Our target was the histidine utilization repressor from Pseudomonadota, possibly just one domain of it, and our binder was a nanobody. All structures here were modelled, so every effect on binding is a prediction, not a measurement.

Target sequence: MPTATRDLPLPPYARIKQHIVEQIDAGRWTVNDQVPSENQLAAQFEVSRMTARRAILELTQEGILVRSQGLGTFVAEQKPALPVLEVRNIAEEIAQRGHRYANRVLQLERVTAPEGIATALALSIDKSVYHSLILHLDNDVPVQLEDRYVNPRVAPDYIDQDFSRETPNAYLSRVAPLTAVEHTIEAILPDARVAGWLELKGPQACLQVLRRTWSGDDVVTFARLIHPGDRYRLTGHAVISTRSATAKISGDQAQ

Starting nanobody: QVQLQESGGGLVQAGSSLRLACAATGSISGLIGWGWYRQAPGKQRGMVAIILMGGITYYADSVKGRFTISRDNAKNTVYLQMNSLKPEDTATYYCHAAFLDPGSRPFGLEVYWGQGTQVTVSS

Structure prediction before any mutation:
């Protein structure tokens, strides 16, 4: 949380959040200590119960607090904060902004894995893999080109899906639940083919996210997610304390 | 731009151990995966072991439990420790690496192979 020096005073729920974090950072509340109830916080800060509830809910969603049914709200054990991109469905991200999502499936095919892709998926060379190329649009404007290779053993029916009706992220979440993810983020100058699909109006930088995903011990996909730099932003927010905080970075396509 | 140099092959008796090494020269920036393939006469080249960028390892079923892949970042070297060798392990062993290169297709990946080192396991 930033320090409280600002042009405007903190909203009431943020004052409650800041208070709780300060008690934890100062060591006055430690792992598994019970924090005040919503009613107690509302009384202490002279705010509605719903305002106090918002503060507790947000800290719980951030992993700073944990609820125990019937017992109350407690200080959670913190894991080290690492900047990790949240794996989200791009269609849900666009809809959440109040914008219309659309996509175009450019390719969906079985191919012999290129050697680098075979290595990325931990498969032998010359193995067959599934390949999809999908353009994602926000209010009819391209915002992501998704170039994905999928391990057929883990997702054998991927090639048979109608991705105009659900995204690869939604499908894969059902058939190969995510257990680990690896991201590499780079600025690139795209080639003419990618620039054409993204409808770029001249040379411009794109944000490339390389994503490798696992379900259990299996590598499921290796994907290249390319975003025009003037149409997409990744934003992360992290709370840094003696207990470490979880960072989230939103606005990216999930597996 | 990357060159891979294997060492450690040879002729050994069944049940013996060997350790293969693959040293990379040049920049290893952008490494996606690094590992070992093998090819017996008349067979297709097959994966033996791969170590991915995050350190996660994968093995062919036929070597799981007997072979261990490891990486020494200070020496830019990957090793294959081969224990309890069998005549069926006789092959040419190739070092293989994939690196991110934005200009290459697909995904801007470049692939490199070593020259190969012979492993012969006598009964």
């Amino acid at each position: 949380m930033p320090t409280a020096t600002r042009d405007l005073p903190l909203p009431p729920y943020a004052r409650i959040k800041q208070h709780i974090v300060e008690q934890i950072d100062a060591g006055r509340w430690t792992v598994n200590d019970q924090v005040p109830s919503e009613n107690q916080l509302a009384a202490q800060f002279e705010v509605s119960r719903m305002t106090a509830r918002r503060a507790i809910l947000e800290l719980t969603q951030e992993g700073i607090l944990v609820r125990s049914q019937g017992l109350g709200t407690f200080v959670a054990e913190q894991k080290p904060a690492l900047p990790v991109l949240e794996v989200r469905n791009i269609a849900e991200e666009i809809a959440q902004r109040g914008h219309r999502y659309a996509n175009r499936v450019l390719q969906l095919e079985r191919v012999t894995a290129p050697e680098g892709i075979a290595t990325a998926l931990a498969l032998s060379i010359d193995k067959s893999v599934y390949h999809s190329l999908i353009l994602h649009l926000d209010n009819d404007v391209p915002v992501q080109l998704e170039d994905r290779y999928v391990n057929p053993r883990v997702a054998p029916d991927y090639i048979d899906q109608d991705f105009s009706r659900e995204t690869p992220n939604a499908y894969l979440s059902r058939v190969a639940p995510l257990t680990a993810v690896e991201h590499t983020i780079e600025a690139i100058l795209p080639d003419a083919r990618v620039a054409g699909w993204l409808e770029l109006k001249g040379p411009q930088a794109c944000l490339q996210v390389l994503r490798r995903t696992w379900s259990g011990d299996d590598v499921v996909t290796f994907a290249r997610l390319i975003h025009p730099g003037d149409r997409y932003r990744l934003t992360g927010h992290a709370v840094i304390s003696t207990r470490s905080a979880t960072a989230k970075i939103s606005g990216d396509q999930a597996q | 731009q990357v060159q891979l140099q294997e060492s450690g092959g040879g002729l050994v008796q069944a049940g013996s151990s060997l350790r293969l090494a693959c040293a990379a020269t040049g920049s290893i920036s952008g490494l996606i995966g690094w590992g070992w393939y093998r090819q017996a006469p008349g067979k297709q080249r097959g994966m033996v072991a791969i170590i991915l960028m995050g350190g996660i390892t994968y093995y062919a079923d036929s070597v799981k439990g007997r072979f261990t892949i490891s990486r020494d970042n200070a020496k830019n070297t990957v090793y294959l420790q081969m224990n309890s060798l069998k005549p069926e392990d006789t092959a040419t062993y190739y070092c293989h690496a994939a690196f991110l290169d934005p200009g290459s297709r697909p995904f801007g990946l470049e692939v490199y192979w070593g020259q190969g080192t012979q492993v012969t396991v006598s009964s």

Numbering runs sequentially along each chain, without an antibody scheme. In the starting model, the binder's CDR3 laid F107 against the target's I117, Y149 and F222, while its framework residues Y37 and W113 met the stretch from E115 to I125. The binder's CDR1 and CDR2 reached target residues including A122, R212 and W214. Each candidate was built on the best design so far, the parent.

## Candidate 1

R to P at position 105, in CDR3, was predicted to make little difference to binding. Arginine had formed a salt bridge with the target's D191 but also sat near the positive R193. Proline made no lasting contact, so perhaps an attraction and a repulsion disappeared together. The parent stayed.

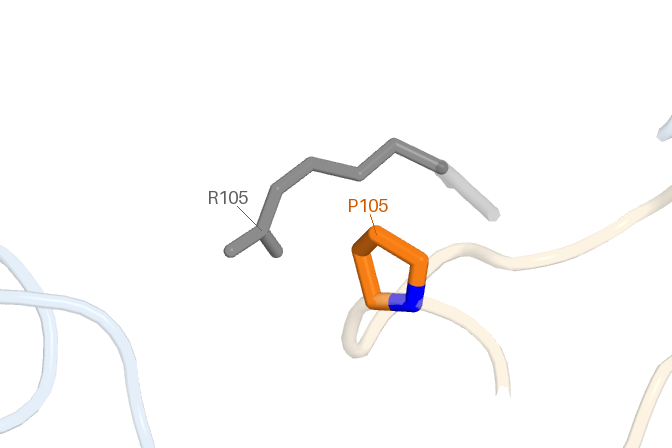
R to P at position 105, with no target residue near enough to draw; in close-ups, old side chains are gray, new ones orange and target residues blue. The close-ups each come from a single predicted structure, whose polar contacts are dashed; the text counts only contacts that most of the models share.

## Candidate 2

The predicted effect of I to V at position 50, in CDR2, was a large drop in target engagement. Isoleucine had rested against the target's A122. Valine is only one carbon smaller, yet the model could no longer place the binder reliably, and the contacts did not reveal why.

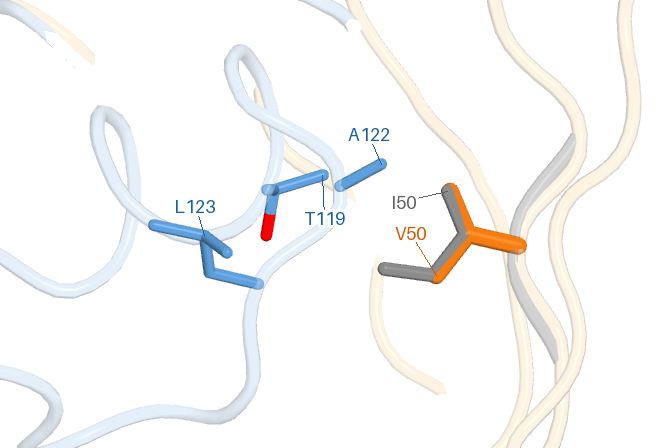
I to V at position 50, overlaid on the parent's pose beside target T119, A122 and L123.

## Candidate 3

For Y in place of I at position 32, in CDR1, predicted affinity fell sharply. Isoleucine had touched the target's A120, with its backbone hydrogen-bonded to R212. Tyrosine gave no dependable pose, possibly because its rigid ring did not fit.

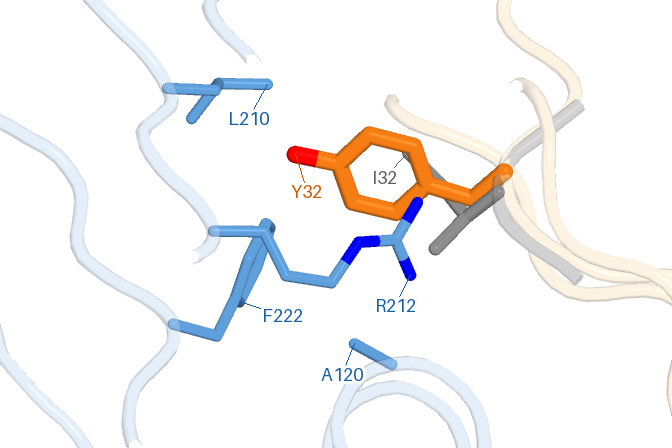
I to Y at position 32, with target A120, L210, R212 and F222.

## Candidate 4

With Y to N at position 58, P to F at 106 and F to L at 107, the binder was expected to bind less avidly. The pose shifted. In CDR2, Y58 had packed against the target's A122 and V219 and hydrogen-bonded to W214 and D217; asparagine managed only a bond to the A122 backbone. Position 106 merely grazed the target either way, and L107 kept only Y149 from phenylalanine's broad patch. No single substitution could be blamed.

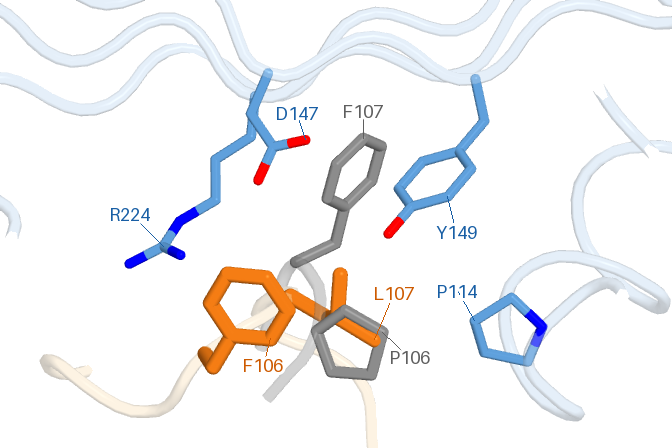
P to F at position 106 and F to L at 107, with target P114, D147, Y149 and R224.

## Candidate 5

L to F at position 109, in CDR3, was predicted to impair binding. The ring kept leucine's contacts with the target's G116 and I117 and also reached F222. That added contact did not explain the loss, though the site may prefer leucine's shape.

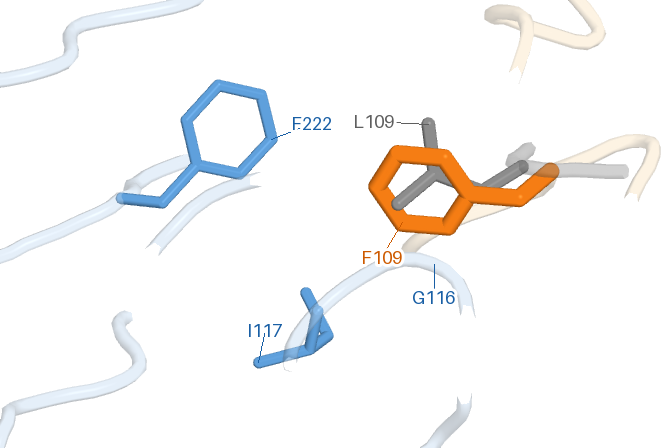
L to F at position 109, with target G116, I117 and F222.

## Candidate 6

After I to E at position 50, computed target engagement was greatly reduced. Isoleucine's contact with the target's A122 gave way to no reliable pose. A charge would be costly to bury there, but valine had also fared badly, suggesting that size and shape mattered too.

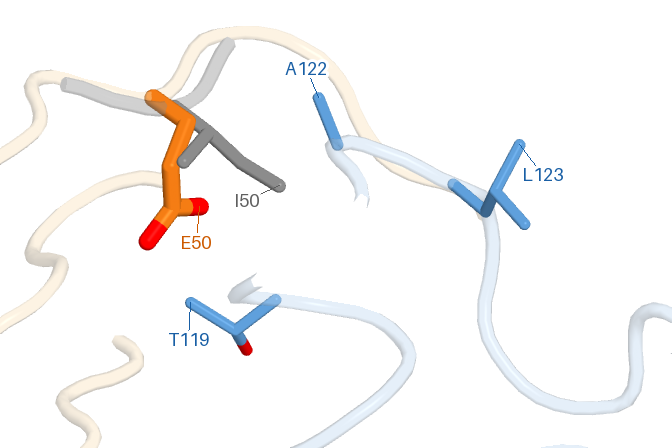
I to E at position 50, with target T119, A122 and L123.

## Candidate 7

For I to M at position 32, predicted affinity stayed about level. Methionine kept the backbone bond to the target's R212 and traded A120 for F222. A flexible hydrophobic chain apparently fitted where tyrosine had not. The starting design remained the parent.

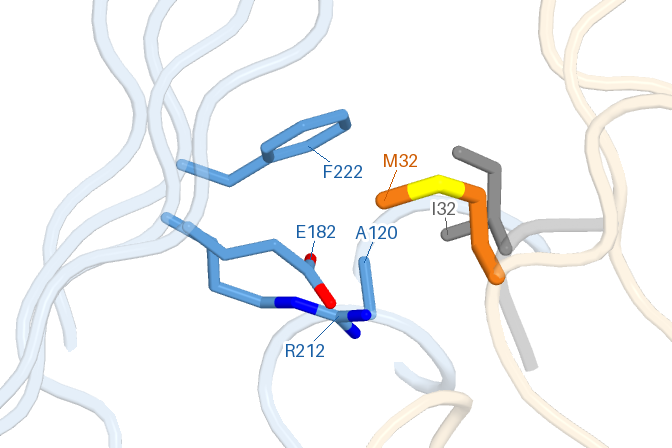
I to M at position 32, with target A120, E182, R212 and F222.

## Candidate 8

With R to P at position 105, F to L at 107 and G to S at 108, the binder was predicted to bind far more avidly. P105 gave up arginine's charged contacts and nestled against the target's hydrophobic L133, V194 and W197. L107 kept most of phenylalanine's patch, and its backbone hydrogen-bonded to D147 and Y149. Position 108 made no steady contact before or after. Nearby, the binder's G103 and S104 gained hydrogen bonds to the target's R224 and D191, respectively.

Proline alone had been neutral, and L107 had appeared in a candidate predicted to be weaker, so the gain probably came from the loop settling differently as a whole. All three substitutions were carried forward.

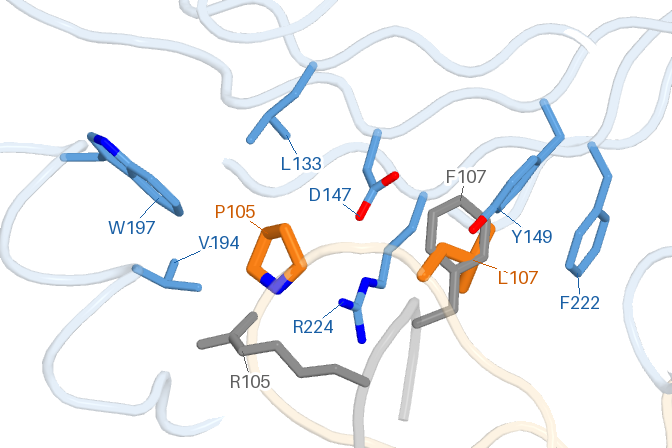
R to P at position 105 and F to L at 107, with target L133, D147, Y149, V194, W197, F222 and R224.

## Candidate 9

L to S at position 52, in CDR2, was predicted to improve binding. Leucine had leaned on the target's R212, whereas serine hydrogen-bonded to E182; a small hydroxyl group plausibly suited this charged spot better. The binder's framework residue R45 also gained a backbone-to-backbone bond with the target's I125, although bonds to W214 and T119 were lost elsewhere. This became the parent.

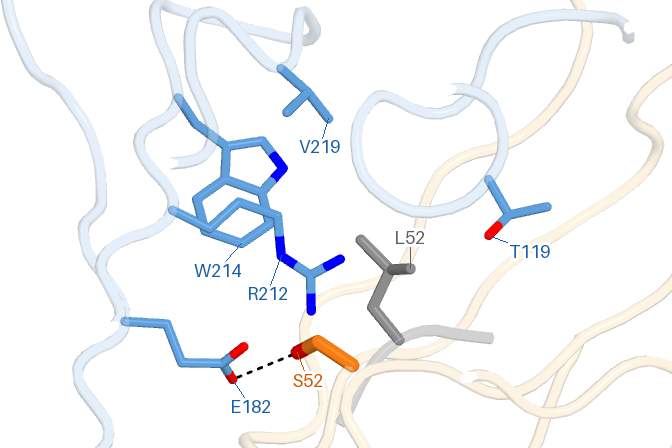
L to S at position 52, with target T119, E182, R212, W214 and V219.

## Candidate 10

Together, I to V at position 56, G to A at 103 and L to I at 109 greatly reduced predicted engagement. V56 still met the target's W214, and A103 kept the backbone bond to R224. However, I109 lost the target's I117, and the binder's I32 lost its bond to R212. These modest changes hardly explained so large a drop, and none of the substitutions was tested alone.

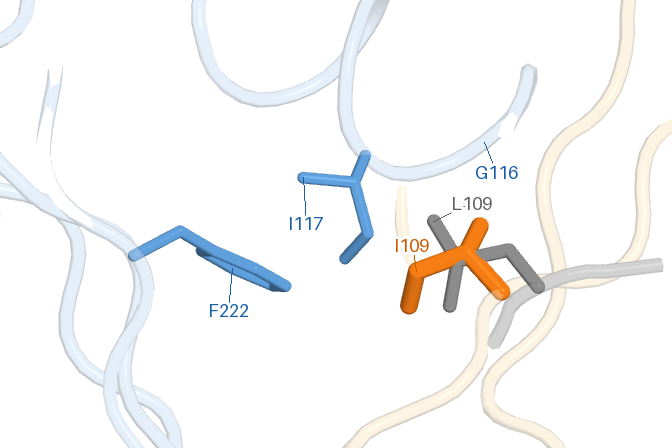
L to I at position 109, with target G116, I117 and F222.

## Candidate 11

For G to Y at position 54, in CDR2, computed affinity fell. Glycine's backbone had hydrogen-bonded to the target's E182. Tyrosine instead lay against E182 and bonded to the H183 backbone, while the binder's R45 lost its link to I125. Having no side chain may have let the loop approach more comfortably.

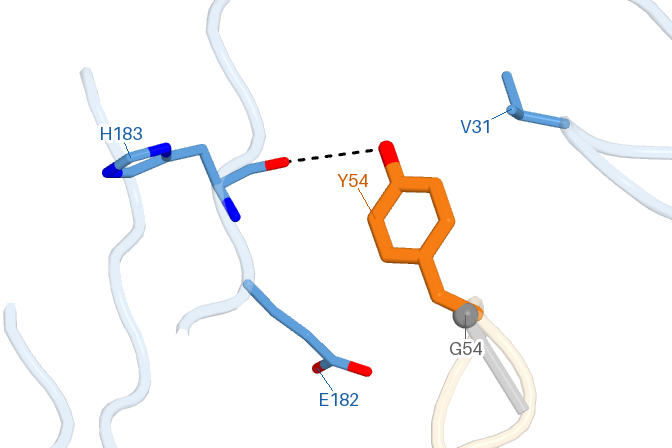
G to Y at position 54, with target V31, E182 and H183.

## Candidate 12

With G to N at position 54, I to F at 56 and L to I at 107, the binder was expected to hold on less well. N54 kept the backbone bond to the target's E182 and added a side-chain bond, and F56 reached E182 as well as W214. I107 packed like leucine but lost the backbone bond to Y149, and the R45 link again disappeared. Those losses may have outweighed the gains, but no one substitution could be singled out.

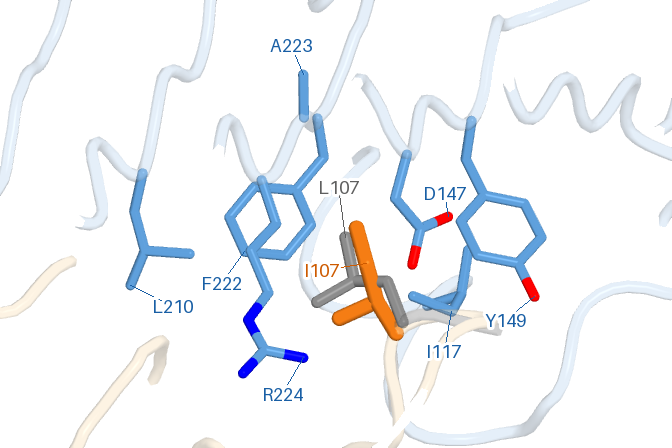
L to I at position 107, with target I117, D147, Y149, L210, F222, A223 and R224.

## Candidate 13

V to T at position 111, in CDR3, was predicted to weaken binding. Threonine kept valine's packing against the target's E115 and added a hydrogen bond, but the binder's R45 and I50 lost their contacts with I125 and A122. The new bond may not have repaid the cost of stripping water from a polar group.

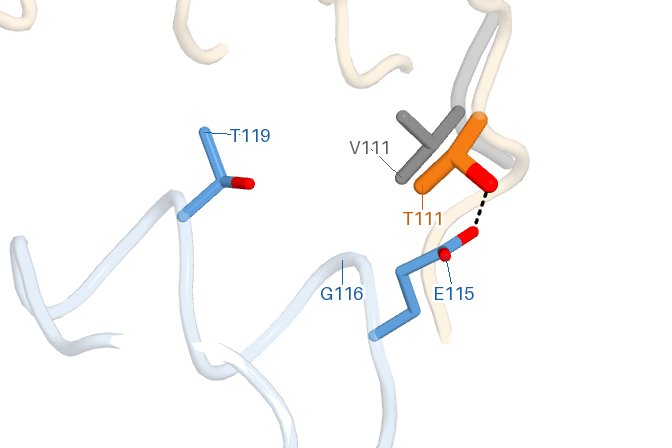
V to T at position 111, with target E115, G116 and T119.

## Candidate 14

Combining G to Y at position 54, P to Q at 102 and V to N at 111 lowered predicted engagement. Y54 again replaced the backbone bond to the target's E182 with packing. Q102, like proline, only brushed the target. N111 stayed against E115 and bonded to the G116 backbone, while the R45 link was lost. Y54 had been unfavorable alone, so the part played by the others was unclear.

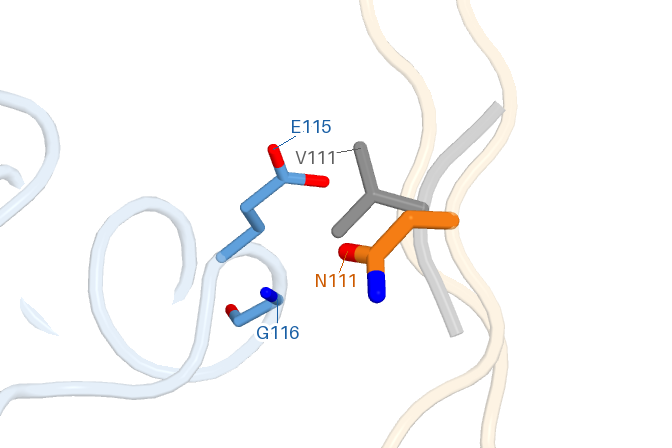
V to N at position 111, with target E115 and G116.

## Candidate 15

For S to Y at position 104, in CDR3, predicted affinity dropped. Serine had hydrogen-bonded to the target's D191 through both backbone and side chain, and had touched R193. Tyrosine only rested against D191, probably because its hydroxyl sat too far out to take over serine's role.

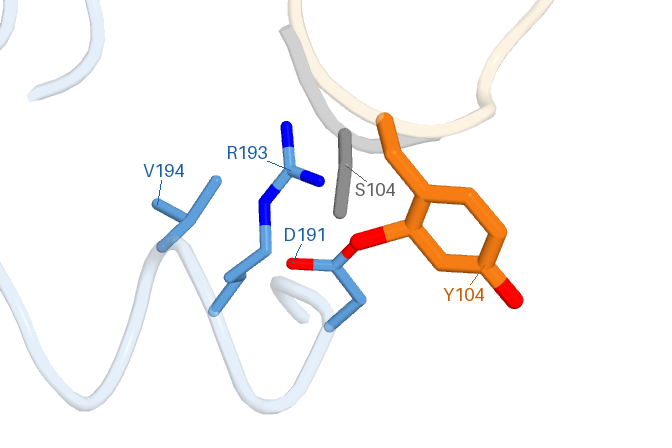
S to Y at position 104, with target D191, R193 and V194.

## What the target wanted

The best design was candidate 9, carrying S52, P105, L107 and S108. It was predicted to bind far better than the start, with a confidently modelled interface.

Final nanobody: QVQLQESGGGLVQAGSSLRLACAATGSISGLIGWGWYRQAPGKQRGMVAIISMGGITYYADSVKGRFTISRDNAKNTVYLQMNSLKPEDTATYYCHAAFLDPGSPPLSLEVYWGQGTQVTVSS

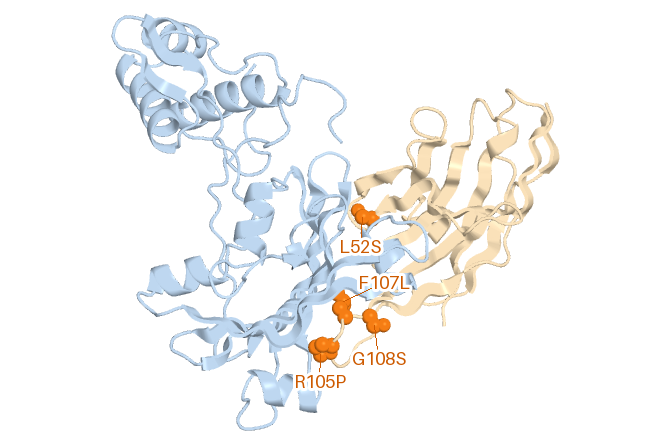
The final complex, with the target pale blue, the binder pale orange and side chains differing from the start as orange spheres.

The predictions favored a CDR3 that combined hydrophobic packing with backbone hydrogen bonds. The binder's P105 met the target's L133, V194 and W197, and its L107 lay by Y149 and F222, a pairing favored as a set with S108. Leucine suited position 109, against the target's I117, and valine suited 111.

Beside the target's acidic residues, the predictions favored small side chains: the binder's S52 and G54 at E182, and its S104 at D191. They also favored keeping isoleucine at 50, a nonaromatic hydrophobic residue at 32, and framework contacts from Y37, R45 and W113. They argued against aromatic rings at 32, 54, 104 and 109, valine or glutamate at 50, and polar replacements at 111, even when these brought a new hydrogen bond.